Biochemist: Our target is a DUF86 domain-containing protein from bacteria, possibly just one domain of it; the name marks a family defined without a known function. The binder is a nanobody. Residue numbers simply count along each chain, not by an antibody scheme.
Target sequence: MLPEDKDAGFLWDIREASLDIIEFTSGRTFNEFESNKMVRFAVERQILVIGEAAKGISSALKVKTPGIPWGAIIAQRNILAHEYGEILVERVWRVAKDNIPELLKQIEPFIPDMPE
Starting nanobody: QVQLQESGGGLVMTGGSLRLSCAVSGRITARLIVAWFRQAPGKEREFVSGMLWRVDITYSADSVKDRFTISRDKTKNTVYLQMNSLKPEDTAVYYCAATNKPVRVGSLTAEKMDYWGQGTQVTVSS

Computed backbone of the complex, before any changes:
């Protein structure tokens, strides 16, 4: 099995996690997000999923997608490893509201159809 | 669980413009895809344009991508199809459709849609 044979699964993982984050944060203010630990943990979990899936994307696909900032996508999960308290909540919120919708737009053309 | 109601169809001259509306109600999630299809007399339903509900990810069929634009009103649960530079071959019943299936906006077919509106007639005359 070539590394790129797993890219489809990783792309779908990124898509689904991104949509989860968008759903969890839709219609909420930062203050509502800050005060809701369950929502924050759910968003943090999905940021981890995205980072792990992005690490799994093959070099072949990364070469074919130079417009997608794979390194930055992977690095977004590092917020969870290095930040604490109120700083973490603000950074997670910015990732969810600013970066995740853009990520989804960037990967959409490269996601293969799901067999059914 | 999702209901769709089209409006805005009518008679328009070649070269004219028309905006179709699709009111969406029911259970709307970030995964909902809304799309326009059309069916000309004697033909099968064909994909026109679609979008992912909460994200500005859109796709339009090559035959219309220069002339038709899909959009959403963020304050209403309404999707629009702006049709410019209309041609007689655009004459058809236009349907709003939606799905929660895990499909790409760029790969929509009628068989993948879970919900359909009643359709609205667009007639383009010379």
């Amino acid at each position: 099995m070539l590394p790129e044979d797993k890219d489809a699964g990783f792309l779908w993982d990124i898509r689904e996690a991104s949509l989860d984050i968008i759903e969890f944060t839709s219609g909420r203010t930062f203050n509502e997000f800050e005060s809701n630990k369950m929502v924050r943990f759910a968003v943090e979990r999905q940021i981890l999923v995205i980072g792990e899936a992005a690490k799994g994307i093959s070099s072949a696909l990364k070469v074919k997608t130079p417009g997608i900032p794979w390194g930055a996508i992977i690095a977004q999960r590092n917020i969870l490893a290095h930040e604490y308290g109120e700083i973490l909540v603000e950074r997670v919120w910015r990732v969810a509201k600013d970066n995740i919708p853009e990520l989804l737009k960037q990967i959409e053309p490269f996601i293969p159809d799901m067999p059914e | 669980q999702v209901q769709l109601q089209e409006s805005g169809g009518g008679l328009v001259m070649t070269g004219g413009s028309l905006r179709l509306s699709c009111a969406v109600s029911g259970r709307i999630t970030a995964r909902l895809i809304v799309a326009w299809f059309r069916q000309a007399p004697g033909k099968e339903r064909e994909f026109v344009s679609g979008m992912l509900w909460r994200v500005d990810i859109t796709y339009s069929a090559d035959s219309v991508k220069d002339r038709f634009t899909i959009s959403r009103d963020k304050t209403k649960n309404t999707v629009y199809l702006q049709m410019n530079s209309l041609k007689p071959e655009d004459t058809a019943v236009y349907y709003c459709a939606a799905t929660n299936k895990p499909v790409r906006v760029g790969s929509l077919t009628a068989e993948k849609m879970d919900y359909w509106g009643q359709g609205t007639q667009v007639t383009v005359s010379s």
What does the site look like?

Structural biologist: It is mostly helical. W12, R15, E16, L19, D20, I22 and E23 form one stretch, and P101, L104, K105, E108 and P109 another, with S26, I111, P112 and D113 in loops. So greasy patches sit among acidic residues. All of this, poses and binding verdicts alike, comes from computation, not from the bench, and whether any of these designs really binds is unknown.

Biochemist: Start with CDR3. What happens with R104->L?

Structural biologist: R104->L is a better predicted binder than the starting design, so it becomes the parent sequence. The binder's R104 hydrogen-bonds to the backbone of target E108 and I111, lies against I111 and forms a salt bridge with D113. L104 gives up the polar contacts and nestles against W12, R15 and I111. Elsewhere, binder K112 gains a salt bridge with D113, while R54 loses one with E23. A likely reason is that an apolar side chain suits the greasy surface of W12 and I111.

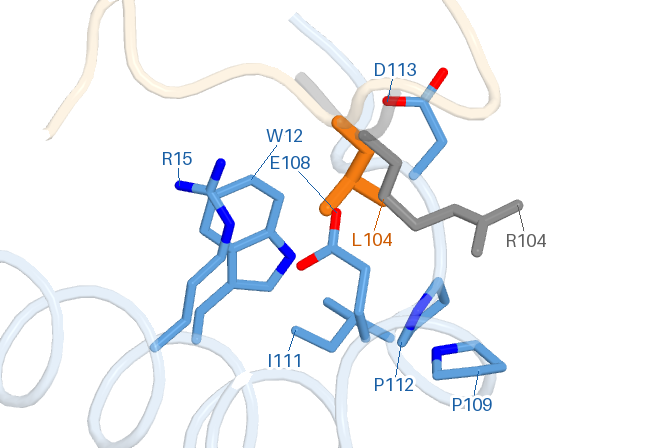
Close-up of R104->L, with the old side chain in gray, the new one in orange and target residues including W12, R15, I111 and D113 in blue. These views use one predicted model apiece and draw its polar contacts as dashes; the discussion ignores those that don't recur across predictions.

Biochemist: Next, a triple substitution, A30->K/R31->N in CDR1 with S107->P in CDR3?

Structural biologist: The calculation strongly disfavors it, and the parent sequence stays. In the parent, A30 touches I22 and E23 and its backbone hydrogen-bonds to E23. R31 forms salt bridges with E16 and D20, and S107 hydrogen-bonds to D113. The variant has no reliable predicted pose, so there are no new contacts to read. Losing R31's positive charge beside two acids may contribute, but the three changes can't be separated here.

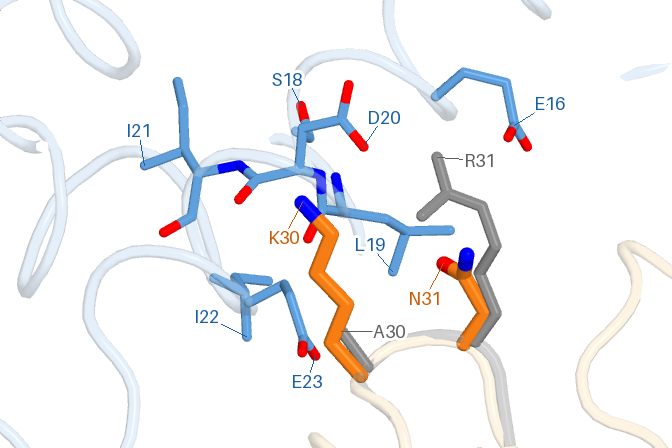
Close-up of A30->K and R31->N laid onto the earlier design's pose, with target residues including E16, D20, I22 and E23.

Biochemist: Then take position 30 alone. What does A30->V do?

Structural biologist: It is predicted to impair binding, so alanine stays. V30 still touches I22 and E23 and adds L19, but the backbone hydrogen bond to E23 is gone. In CDR2, R54 also loses its contacts with I22 and S26. The extra bulk probably shifts the loop enough to cost more than the added apolar contact returns.

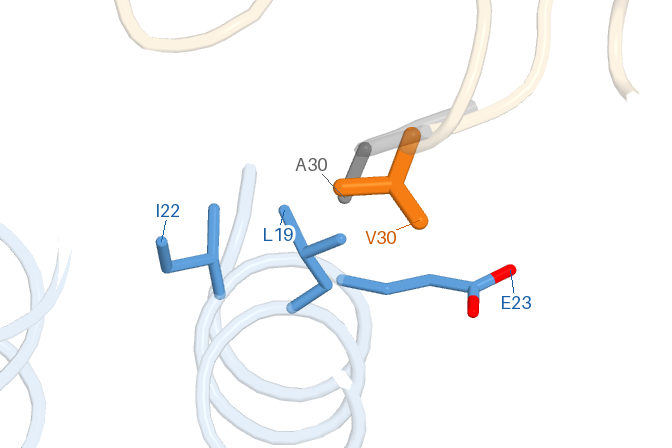
Close-up of A30->V, with target residues L19, I22 and E23.

Biochemist: Back to position 104. Would a polar side chain do, as in L104->Q?

Structural biologist: No, it comes out far behind in the prediction, and L104 is kept. Q104 hydrogen-bonds to the backbone of E108 and I111, but the leucine's contacts with W12, R15 and I111 disappear. P102 moves against W12, which doesn't make up for it. The inference is that apolar contact is worth more here than those hydrogen bonds.

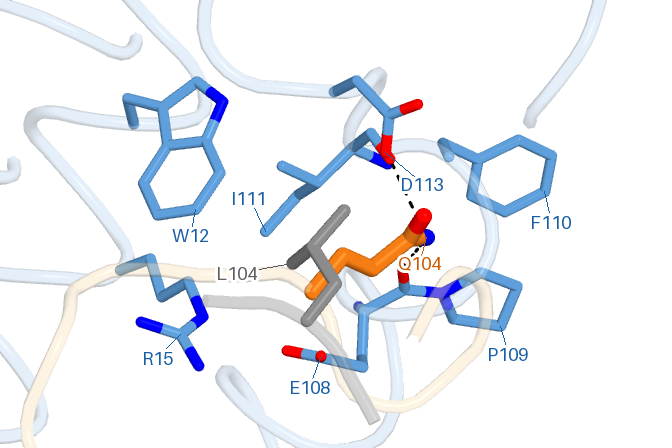
Close-up of L104->Q, with target residues including W12, R15, E108 and I111.

Biochemist: And A30->I, one carbon larger than valine?

Structural biologist: This is a far poorer predicted binder than the parent sequence, which is unchanged. I30 rests against L19 and E23, but loses A30's contact with I22 and the backbone hydrogen bond to E23. R54 again comes away from I22 and S26. As with valine, size is the likely problem.

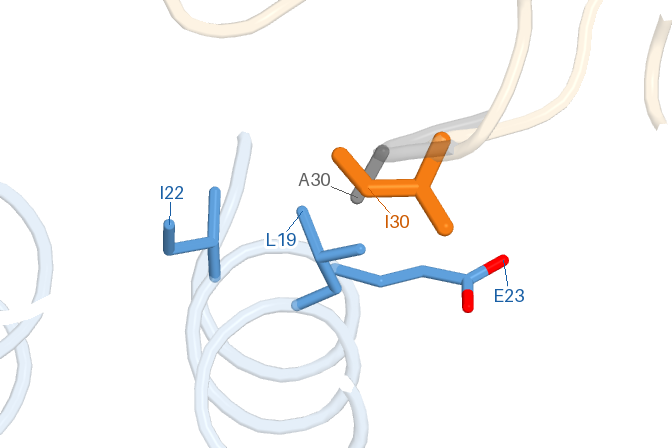
Close-up of A30->I, with target residues L19, I22 and E23.

Biochemist: What about A30->W/R31->L/V105->A, which spans CDR1 and CDR3?

Structural biologist: Binding is predicted to be much weaker, and the substitutions are dropped. In the parent, A30 sits by I22 and E23, R31 pairs with E16 and D20, and V105 only grazes E108. No trustworthy pose emerges for the variant. Tryptophan's bulk and the lost arginine charge are both plausible causes, but this trial can't divide the blame.

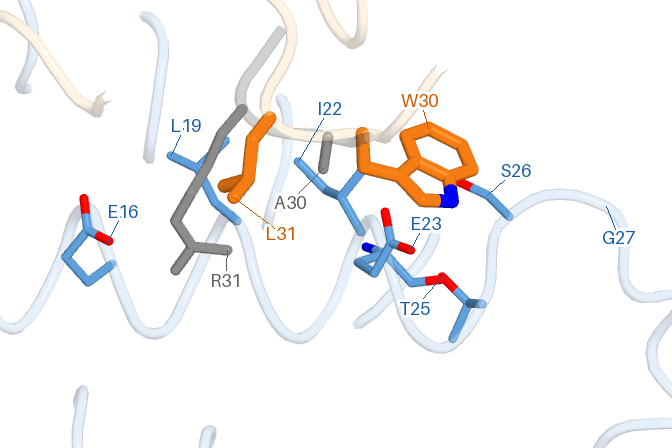
Close-up of A30->W and R31->L laid onto the earlier design's pose, with target residues including E16, L19, I22 and E23.

Biochemist: Position 30 again, with a small polar residue: A30->S?

Structural biologist: The prediction barely moves, so the parent sequence keeps its alanine. S30 holds on to I22, E23 and the backbone hydrogen bond to E23. It also reaches L19, with a side-chain hydrogen bond to that residue's backbone. Serine is probably small enough to leave the loop in place, though its extra contacts bring no predicted gain.

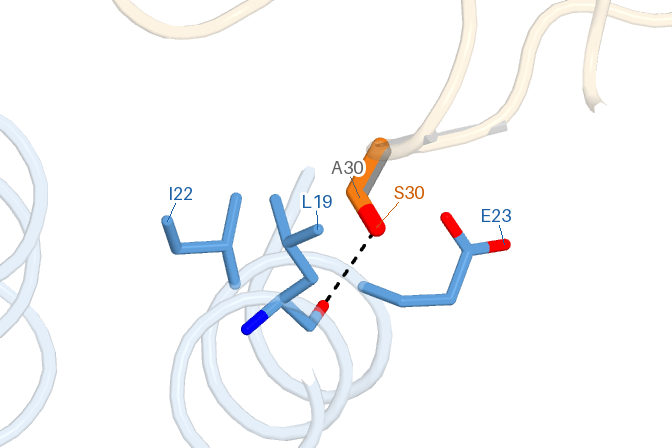
Close-up of A30->S, with target residues L19, I22 and E23.

Biochemist: Now R31->L by itself?

Structural biologist: It is strongly disfavored by the calculation, and R31 remains. R31 forms salt bridges with E16 and D20, hydrogen-bonds to the backbone of E16 and lies along L19. With leucine, the model finds no dependable pose. Leucine could still meet L19, but it has no charge to offer the two acids, which is the likely reason.

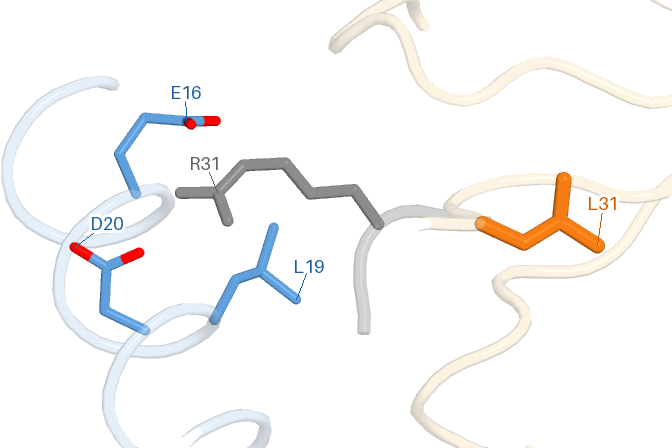
Close-up of R31->L laid onto the earlier design's pose, with target residues E16, L19 and D20.

Biochemist: Next is R54->M in CDR2, together with V103->T/G106->R in CDR3. How does that do?

Structural biologist: The trio is predicted to improve binding, and all three substitutions enter the parent sequence. M54 keeps R54's contacts with I22 and S26 but loses a hydrogen bond to S26. T103 keeps the backbone hydrogen bond to R15 that V103 made. G106 has no steady contact, whereas R106 hydrogen-bonds to the backbone of E108 and I111 and forms a salt bridge with D113. Those new polar contacts may explain the gain, but no variant tests them alone.

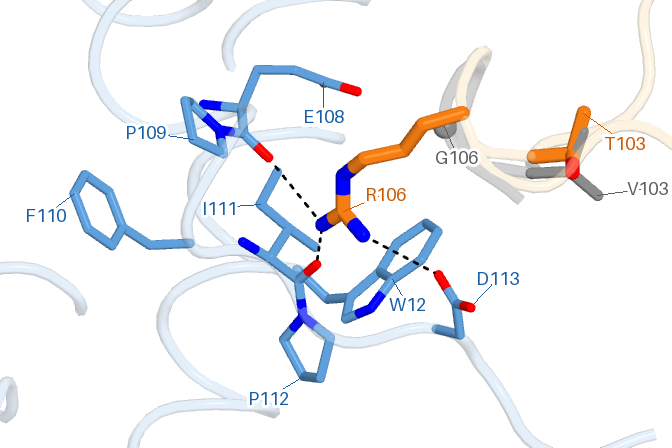
Close-up of V103->T and G106->R, with target residues including W12, E108, I111 and D113.

Biochemist: Does D56->Y, in CDR2, matter?

Structural biologist: Hardly: the two sequences are predicted to bind about equally well, and the parent sequence keeps D56. Both the aspartate and the tyrosine make only marginal contact with K105. A side chain at the edge of the interface probably has little to gain or lose.

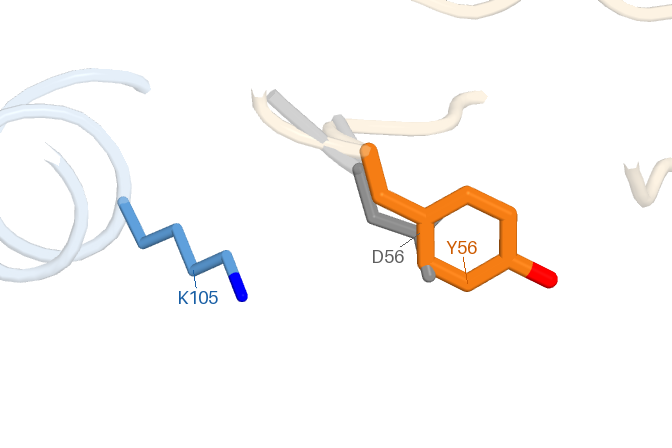
Close-up of D56->Y, with target residue K105.

Biochemist: Then T29->R/R31->N in CDR1, with L104->Y in CDR3?

Structural biologist: The combination is predicted to bind far more weakly, so none of it is carried forward. In the parent, T29 grazes E23, R31 pairs with E16 and D20, and L104 lies against W12, R15, I111 and D113. The variant yields no pose worth trusting. Loss of the charge at 31 is again a reasonable suspect, but the trial says nothing firm about tyrosine at 104.

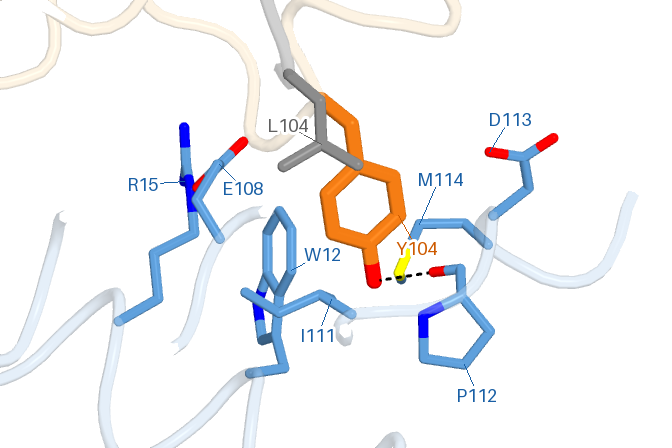
Close-up of L104->Y, with target residues including W12, R15, I111 and D113.

Biochemist: What of V55->E/I57->M in CDR2, with R106->Q in CDR3?

Structural biologist: It falls far behind the parent sequence in the prediction, and the parent stands. There, V55 sits on L104 and K105 of the target, I57 covers those two and E108, and R106 reaches E108, I111 and D113. The variant has no convincing pose. Placing a charged glutamate where V55 meets the target's L104 may hurt, but the three effects are tangled together.

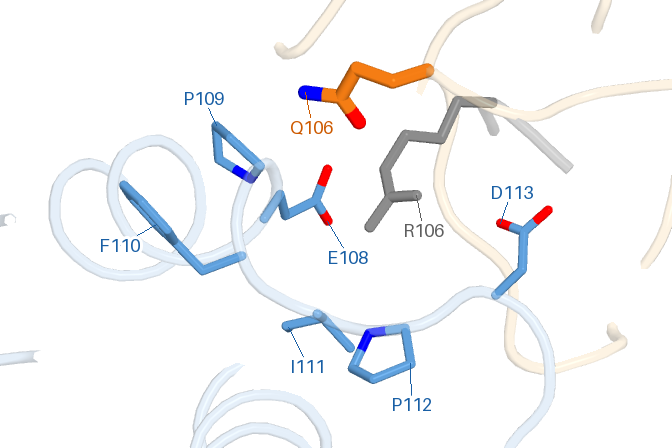
Close-up of R106->Q, with target residues including E108, I111 and D113.

Biochemist: And I57->S/R106->Q/M113->Y?

Structural biologist: This, too, is a much poorer predicted binder, and it is set aside. S57 keeps K105 but loses the target's L104 and E108. Q106 retains the hydrogen bonds to the backbone of E108 and I111 but not the salt bridge with D113. Position 113 of the binder has no steady contact either way. Serine's small size and glutamine's missing charge may both cost something, in unknown proportion.

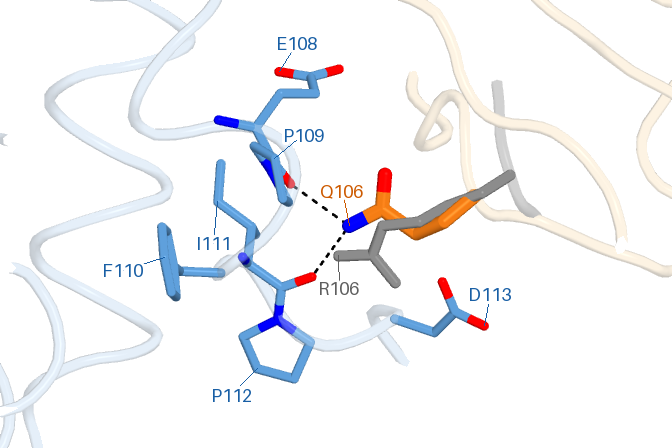
Close-up of R106->Q, with target residues including E108, I111 and D113.

Biochemist: How about W53->Y in CDR2 with N100->H/M113->A in CDR3?

Structural biologist: The calculation favors this set, and it joins the parent sequence. None of the three positions makes steady contact with the target, before or after. The contacts therefore don't explain the improvement, and nothing shows which substitution matters.

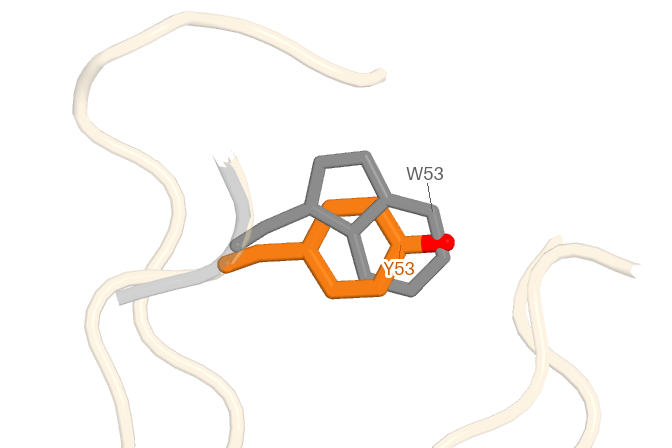
Close-up of W53->Y, with no target residue close enough to be drawn.

Biochemist: And V55->F, a larger apolar residue in CDR2?

Structural biologist: It is predicted to impair binding severely, so V55 stays. F55 still meets the target's L104 but trades K105 for L19 and I22, and R106 switches its salt bridge from E108 to D113. The ring is probably too large for valine's place, even though it finds apolar neighbors.

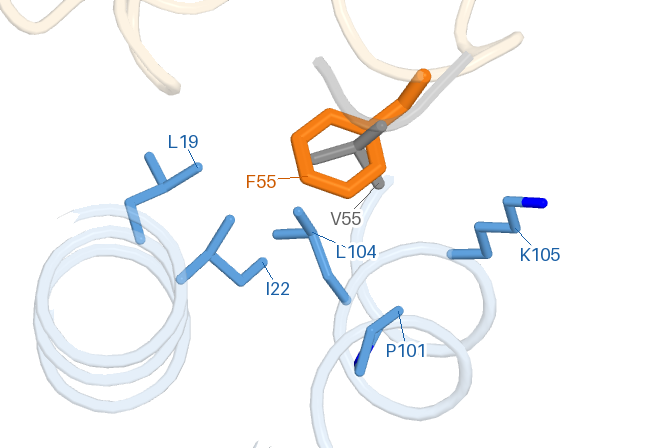
Close-up of V55->F, with target residues including L19, I22, L104 and K105.

Biochemist: Which sequence stands at the end, and what does it carry?

Structural biologist: The best design is the parent sequence from the W53->Y/N100->H/M113->A trial. It combines those with R104->L and R54->M/V103->T/G106->R, and it is a far better predicted binder than the starting nanobody.
Final nanobody: QVQLQESGGGLVMTGGSLRLSCAVSGRITARLIVAWFRQAPGKEREFVSGMLYMVDITYSADSVKDRFTISRDKTKNTVYLQMNSLKPEDTAVYYCAATHKPTLVRSLTAEKADYWGQGTQVTVSS

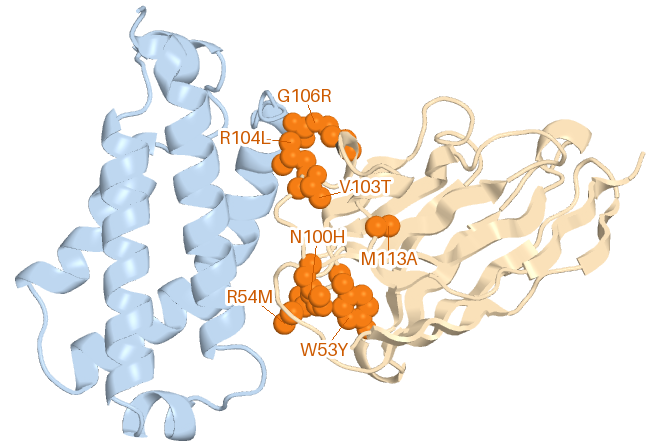
The whole final complex, with the target in pale blue, the binder in pale orange and the side chains that differ from the start as orange spheres.

Biochemist: So what does this target want from a binder?

Structural biologist: The predictions favor four things.

First, keep arginine at 31, facing E16 and D20. Leucine alone is heavily disfavored, and asparagine appears only in failing combinations.

Second, keep position 30 small, so that its backbone can bond to E23. Alanine and serine are about equal, while valine and isoleucine lose that bond and rank lower.

Third, put leucine at 104, against W12 and I111. Arginine is poorer and glutamine much poorer, even though both make hydrogen bonds there.

Fourth, keep valine at 55, over the target's L104 and K105, since phenylalanine is far worse.

Other advice is more tentative. Isoleucine at 57 and arginine at 106 make sensible contacts, but their replacements were tried only in groups. S107, which bonds to D113, was likewise changed only in company. Position 103 bonds through its backbone, as either valine or threonine, and 56 tolerates tyrosine.

What to avoid, then, is bulk at 30 or 55, loss of the charge at 31, and swapping the leucine at 104 for a polar side chain. The gain from 53, 100 and 113 remains unexplained, so it offers no rule to copy.